Client: The target is a TetR family transcriptional regulator from Streptococcus sobrinus: MTLDIRQEIEEALFDLLAVRKSLKTISIAELSEHAQVSRRTFYRYYTSKERVLTAYIDRLLDNYFRQIQTIELTDFENIICFFMDYWTKEAERMKVLQEAELLGLVPNRFYKSLTKFRDIIVNTPWHPDNQDSKQLIYDSRYLVGGLYSILDEWLRCDYPEMDVEEITRLALKASRRMR

The starting binder is: DDEIVAALREAIRDVIGSPDFDENADLMDARLRAVIERYRALGGTEEAAEAIEEGVPALFPELYPNDLRR

Modelled complex:
Amino acid sequence: MTLDIRQEIEEALFDLLAVRKSLKTISIAELSEHAQVSRRTFYRYYTSKERVLTAYIDRLLDNYFRQIQTIELTDFENIICFFMDYWTKEAERMKVLQEAELLGLVPNRFYKSLTKFRDIIVNTPWHPDNQDSKQLIYDSRYLVGGLYSILDEWLRCDYPEMDVEEITRLALKASRRMR
Amino acid sequence: DDEIVAALREAIRDVIGSPDFDENADLMDARLRAVIERYRALGGTEEAAEAIEEGVPALFPELYPNDLRR
Repeated sequence: MTLDIRQEIEEALFDLLAVRKSLKTISIAELSEHAQVSRRTFYRYYTSKERVLTAYIDRLLDNYFRQIQTIELTDFENIICFFMDYWTKEAERMKVLQEAELLGLVPNRFYKSLTKFRDIIVNTPWHPDNQDSKQLIYDSRYLVGGLYSILDEWLRCDYPEMDVEEITRLALKASRRMR
Repeated sequence: DDEIVAALREAIRDVIGSPDFDENADLMDARLRAVIERYRALGGTEEAAEAIEEGVPALFPELYPNDLRR
């Protein structure tokens, strides 16, 4: 297996976080030792422990925005299904973040990526020239905020017992009822 | 701005290049954190801070020769 230092550091942080349930109790020396790298090597890739987490989330978001461009965005429910399918595949790590009170990093990074993605969304046939760009941002925050709240509830109360198909069905039904 | 970023790069280089860096881990990690936070407080944006954090290894190639050979 080819060694990937970023992957080793990331895995080490999630291992420690699953046990400690608090980021601030994990030192960089301890993280580096668990990852089997020196502290100088850690700082080659990251300036902080927090950056390890946000870099992981940013990588997931880059992949998310790349993949969503390959699906047909003709209706709202396709977006909900794609969102739920994508993020529940990371449920094990999302649960670790949730238990450490760090799940909020995920929607915060998502919202920053919406700013970068906005020009692409505005130019799609889904929302042409009839909306100003500010309305599109608020609509996206409403939808994404609701979906991450549903994901948070599932992780807290029903994961892993309730499967992905059931939570997606509940998300779709909730969306229909609010319209 | 460019001047704040250059000053931050130099301050980080001083901490990481210290002969005591490996021997006083908790102290040196606290100093590095304080350096970064000071420059963020001087008017760095979140976008600028993220760019600095991703660029730290590129700032110090002399301190990170080829650690993949280890």

Where do they meet?

Consultant: Mainly on a basic, partly aromatic patch of the target: R39, R40, Y43, R44 and Y45 in helices, T47 in a loop, and R51, R109 and K112 beyond. Structures and binding changes alike are computed from modelled interfaces, not measured. Each trial is compared with the working design, the best so far.

Client: Does I16E/S18F tend to improve or spoil binding?

Consultant: It is predicted to spoil it badly. The binder's I16, in helix 1, hydrogen-bonds through its backbone to target R40, which loop residue S18 only grazes. The variant has no reliable pose, so its new contacts are unknown, and the two edits cannot be separated.

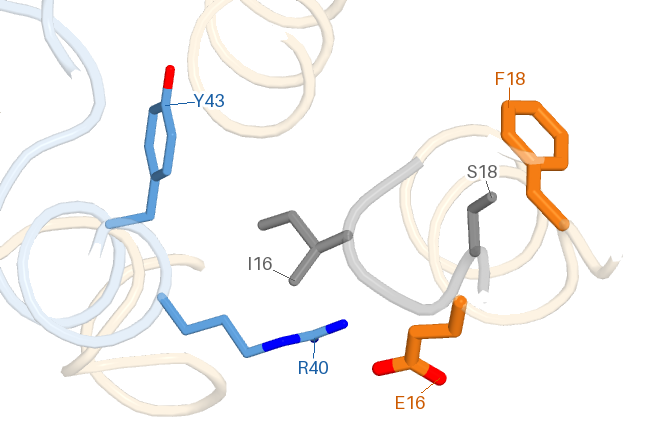
I16E/S18F overlaid on the earlier pose near target R40 and Y43, with old side chains gray, new ones orange and target residues blue. Only one of the repeated predictions is pictured each time, with dashes for its possible hydrogen bonds; only those that persist from model to model count as bonds in the text.

Client: Quick check on F21Q: gain, loss or wash?

Consultant: A large predicted loss. F21, in binder helix 2, lies against target R39, R40 and Y43 and makes a backbone hydrogen bond to R39. The model cannot place the variant with confidence. An aromatic face suits arginine side chains and a tyrosine ring, and flexible, polar glutamine is probably a poor substitute.

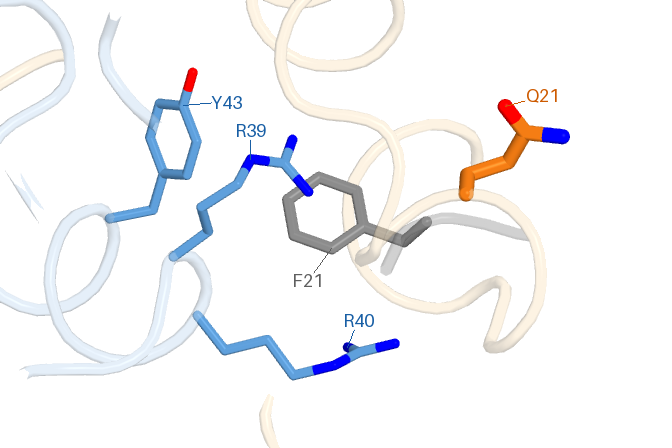
F21Q overlaid on the earlier pose, with target R39, R40 and Y43.

Client: Would I16Y/E46N outcompete the working design?

Consultant: No, it is expected to lose. Tyrosine adds bulk at binder position 16, while asparagine removes the charge that E46, in helix 4, uses for a salt bridge to target K112. Either could matter, and no dependable pose emerges to tell them apart.

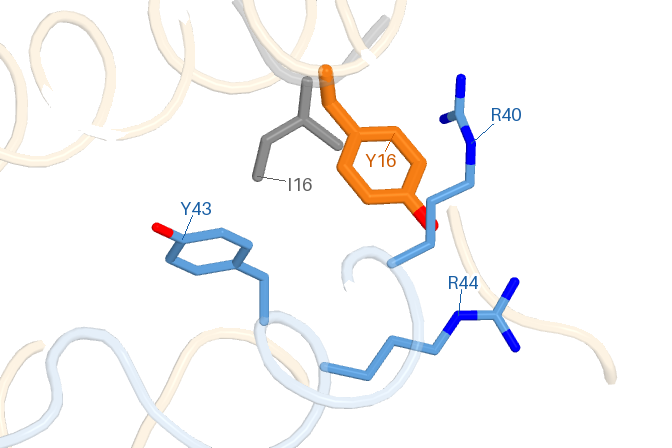
I16Y with target R40, Y43 and R44.

Client: How does E46R/E54P tend to affect binding?

Consultant: It tends to spoil it in the predictions. These binder glutamates pair with target K112 and R51, respectively. Arginine reverses one charge, while proline removes the other and may kink helix 4. These are inferences, since the variant's placement is uncertain.

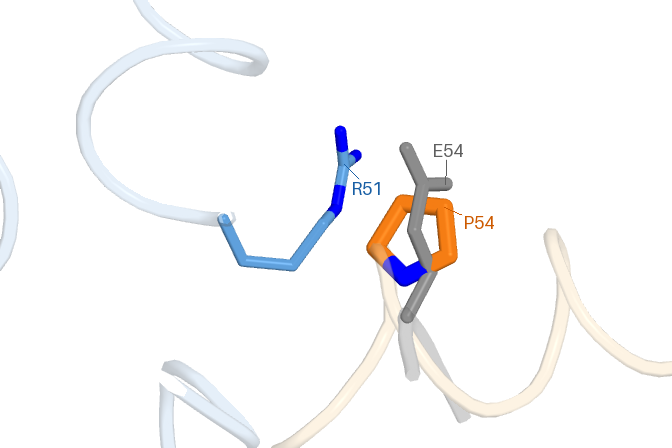
E54P with target R51.

Client: Is I16E/E54D a gain, a loss or a wash?

Consultant: A heavy computed loss. Aspartate keeps the charge of binder E54 but has less reach toward target R51, and glutamate makes hydrophobic position 16 charged. There is no trustworthy pose. Both variants containing I16E fare very poorly, but each carries a second edit.

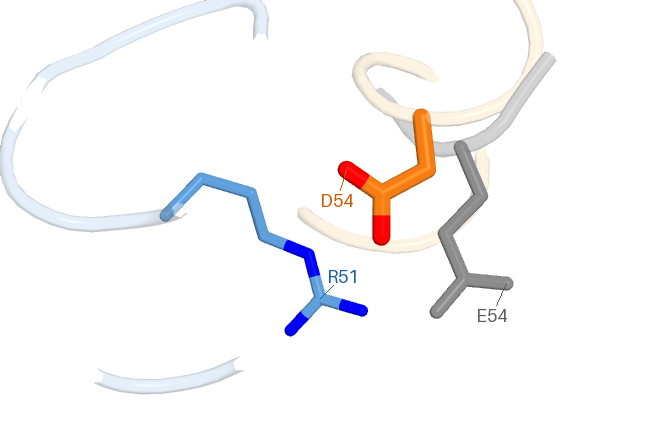
E54D overlaid on the earlier pose, with target R51.

Client: Would S18V beat the working design?

Consultant: No, it is predicted to lose by a wide margin, with no settled pose. The binder's S18 scarcely reaches target R40, so contacts don't explain this. The loop may need a small polar residue to hold its shape, which would also fit the variant containing S18F.

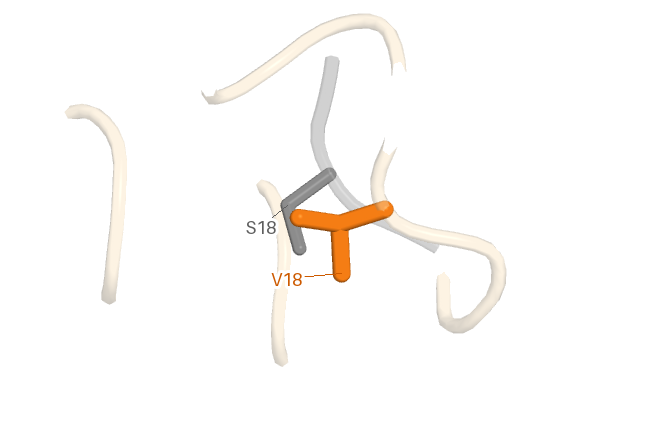
S18V overlaid on the earlier pose, with no target residue close enough to be drawn.

Client: Does L32K/D67E help or hurt?

Consultant: It is predicted to hurt greatly. L32, in binder helix 3, rests against target Y43, while D67, in the tail, has no consistent contact in the starting design. Lysine brings positive charge toward an already basic patch, a plausible problem, but the pose is unresolved and neither edit is tested alone.

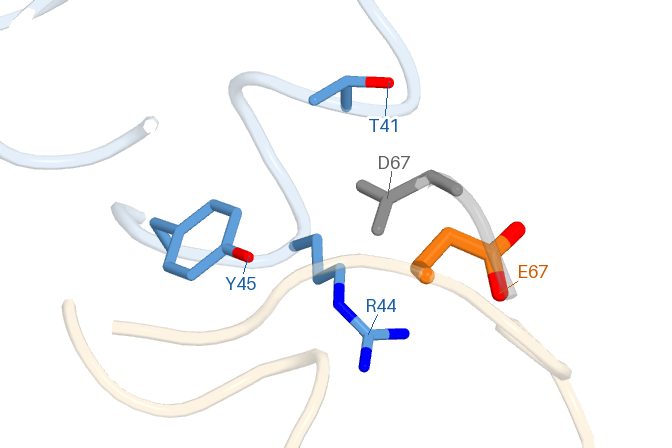
D67E overlaid on the earlier pose, with target T41, R44 and Y45.

Client: Gain, loss or wash for M28L/E50D?

Consultant: A large modelled loss. The binder's M28, in helix 3, only brushes target R39, while its E50, in helix 4, forms salt bridges with target R109 and K112. A shorter acid might miss those partners, or leucine might alter the binder's own packing. The variant's docking is too uncertain to say.

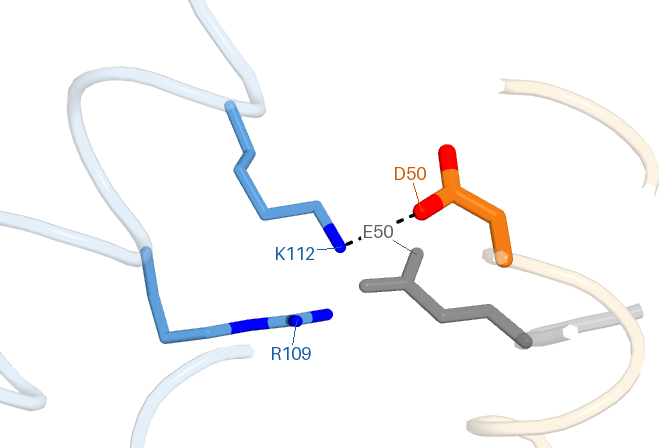
E50D with target R109 and K112.

Client: Would I36N outcompete the working design?

Consultant: No, it would plausibly lose, going by the model. I36, in binder helix 3, sits against target T47. No firm pose is found for asparagine, but it offers less nonpolar surface and generally suits helices poorly.

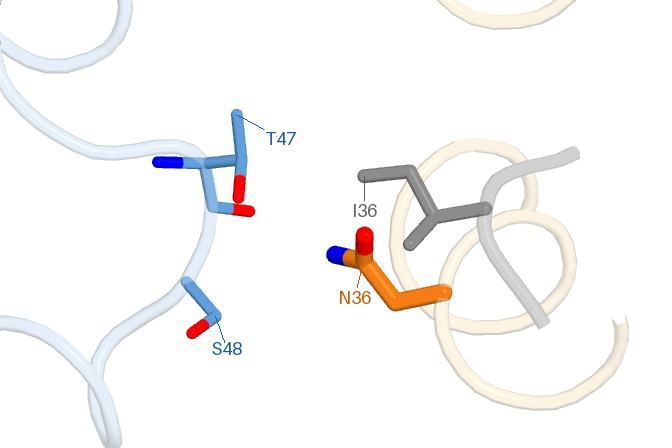
I36N with target T47 and S48.

Client: Does I16Y alone tend to improve or spoil binding?

Consultant: It is expected to spoil it, again without a reliable pose. So tyrosine is enough for a setback, and the earlier pair proves nothing against E46N. The binder's I16 bonds to target R40 through its backbone, so its side chain may serve to position that backbone, something a bulky or charged replacement could upset.

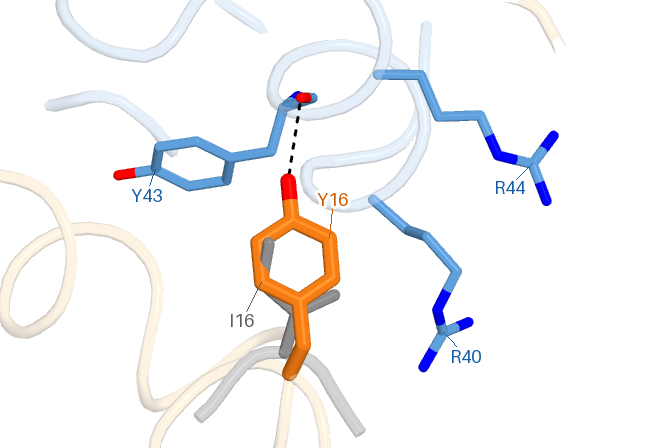
I16Y with target R40, Y43 and R44.

Client: Quick check on A25D/D67M: gain, loss or wash?

Consultant: A predicted loss. A25, early in binder helix 3, nestles against target R39. An aspartate beside arginine sounds attractive, but a close nonpolar contact may leave little room for a hydrated charge. The tail also loses an acid, and no clear pose emerges, so the cause stays open.

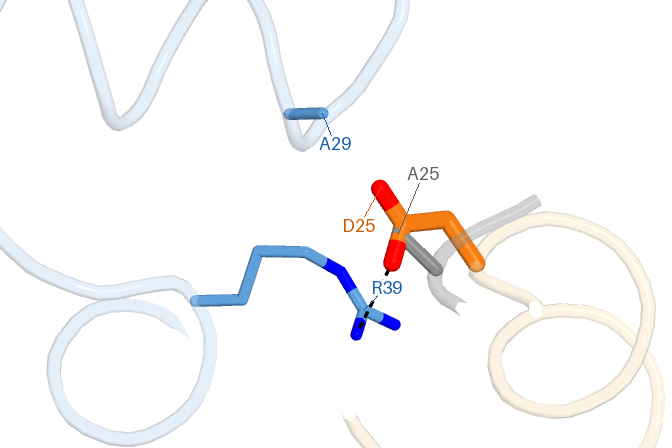
A25D with target A29 and R39.

Client: Would F21D/Y64D beat the working design?

Consultant: No, the prediction puts it behind. Besides the F21 ring, the binder gives up loop residue Y64, which lies against target R40 and R44 and hydrogen-bonds to the R40 backbone. The variant cannot be placed reliably. Added negative charge apparently does not make up for the lost rings.

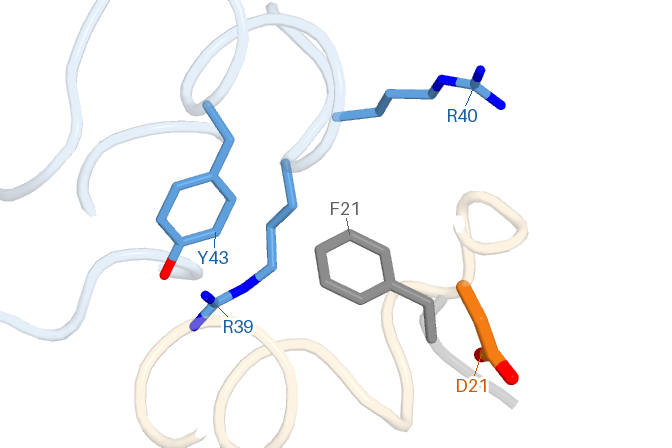
F21D with target R39, R40 and Y43.

Client: Which way does A25W tend to move binding?

Consultant: Sharply down, in the model. The binder's small alanine against target R39 becomes the largest side chain, and no convincing pose remains. Crowding is a likely explanation.

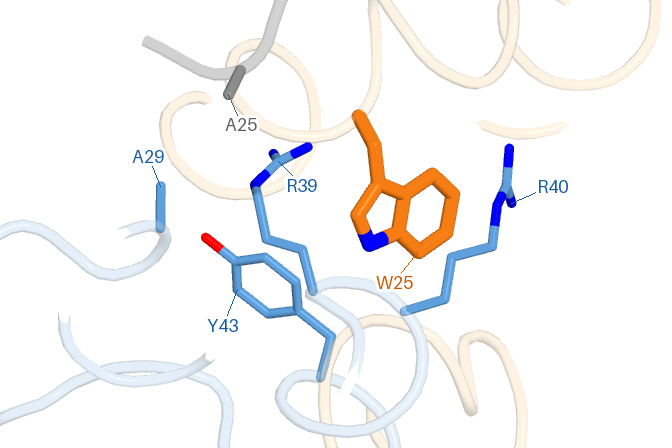
A25W overlaid on the earlier pose, with target A29, R39, R40 and Y43.

Client: And A25P: gain, loss or wash?

Consultant: A large predicted gain, and it joins the working design. Proline keeps the contact with target R39. Elsewhere, binder I16 now lies against target R40 and Y43, and binder E54 gains a salt bridge to target R109, although binder P57 loses touch with target R44. Proline is compact, nonpolar and often comfortable at the start of a helix. It may steady this spot without the bulk of tryptophan or the charge of aspartate.

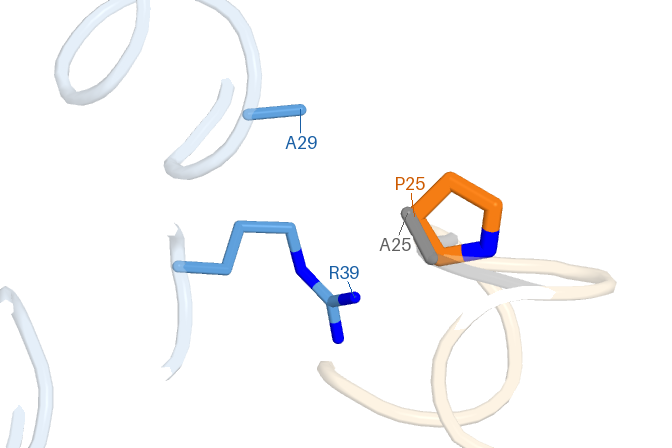
A25P with target A29 and R39.

Client: Would R33E/P61A outcompete the working design?

Consultant: Yes, it is predicted to, and both edits are carried forward. The binder's R33, in helix 3, has a salt bridge to the target's E50, whereas E33 has no lasting contact. Position 61, in helix 4, only skims target R44 as either residue. Binder P57 regains R44, while I16 loses its contacts with target R40 and Y43. These contacts don't readily explain the gain. A more negative binder may suit the basic patch, or alanine may relax the helix, but neither edit can take the credit alone.

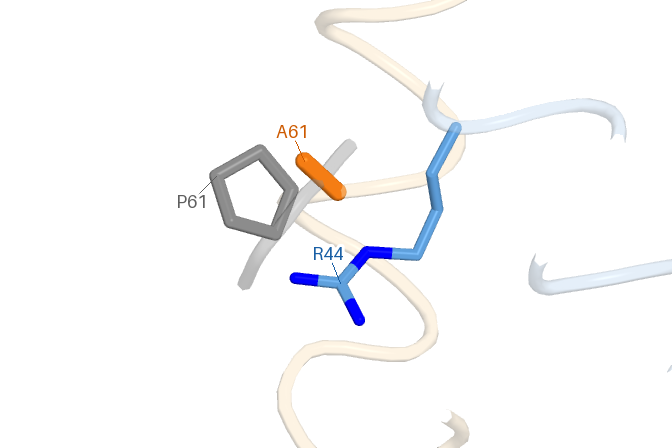
P61A with target R44.

Client: Does F60W tend to improve or spoil binding?

Consultant: It is predicted to spoil it severely. F60, in binder helix 4, fits against target R40, Y43 and R44, and tryptophan keeps only the last two. Binder P25 also loses target A29, and binder L68 its backbone hydrogen bond to target T41. The tail gains a backbone bond from R69 to target T41 and a salt bridge from R70 to target E8, but these do not compensate. The larger ring seems to unsettle a close fit.

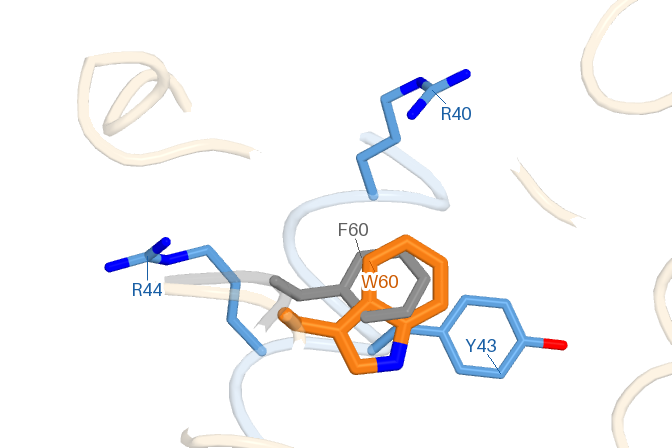
F60W with target R40, Y43 and R44.

Client: Is D29E a gain, a loss or a wash?

Consultant: A computed loss. D29, in binder helix 3, makes a salt bridge to target R39, hydrogen-bonds to Y43 and touches both Y43 and I28. Glutamate stays against I28 and bonds to its backbone, but gives up R39 and Y43. Binder R70 picks up a contact with target Q36. The charge is unchanged, so the extra carbon probably carries the acid past its partners.

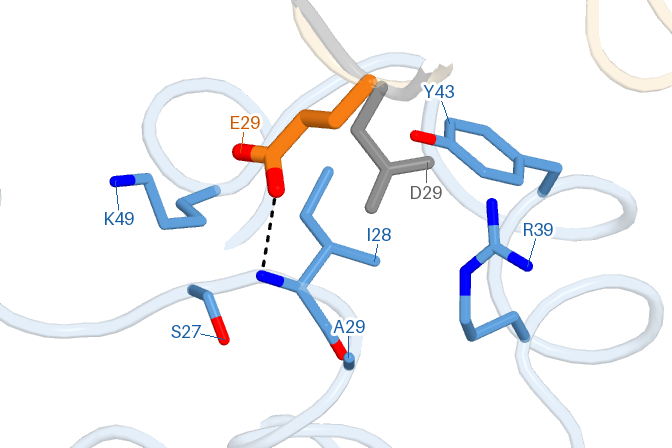
D29E with target S27, I28, A29, R39, Y43 and K49.

Client: Which design comes out best overall?

Consultant: The one with A25P/R33E/P61A, predicted to bind far better than the start and with a confidently modelled interface: DDEIVAALREAIRDVIGSPDFDENPDLMDARLEAVIERYRALGGTEEAAEAIEEGVPALFAELYPNDLRR

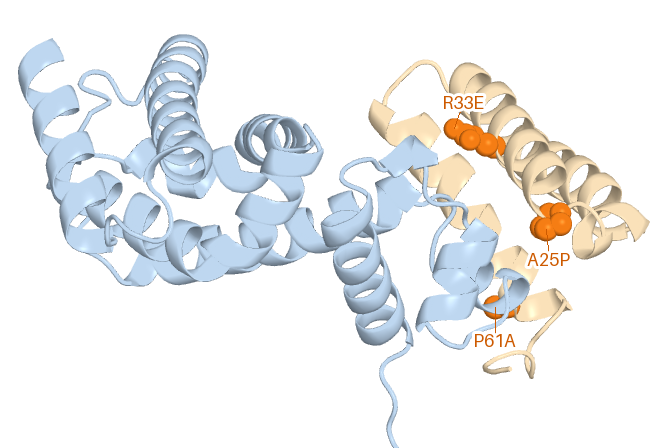
The whole final complex, with the target pale blue, the binder pale orange and the side chains that differ from the start as orange spheres.

Client: So what does this target want from a binder?

Consultant: The predictions favor close nonpolar packing around target R39, R40, Y43 and R44, with well-placed acids alongside. On the binder, that means phenylalanine at 21 and 60, compact proline at 25 against target A29 and R39, and short aspartate at 29 to join target R39 and Y43.

Other binder contacts in the final model are less directly tested. L32 meets target Y43, D22 and Y64 engage target R40, and E53, V56 and P57 cover target T47, with E53 also pairing with target R51. The tail, D67 to R70, reaches target S38, T41, R44 and E8. E33 and A61 are supported only as a pair.

The predictions argue against extra bulk at binder positions 16, 25 and 60, polar replacements at 21 and 36, valine at 18 and a longer acid at 29. Here, matching the target's charge appears to help only when the side chain also fits.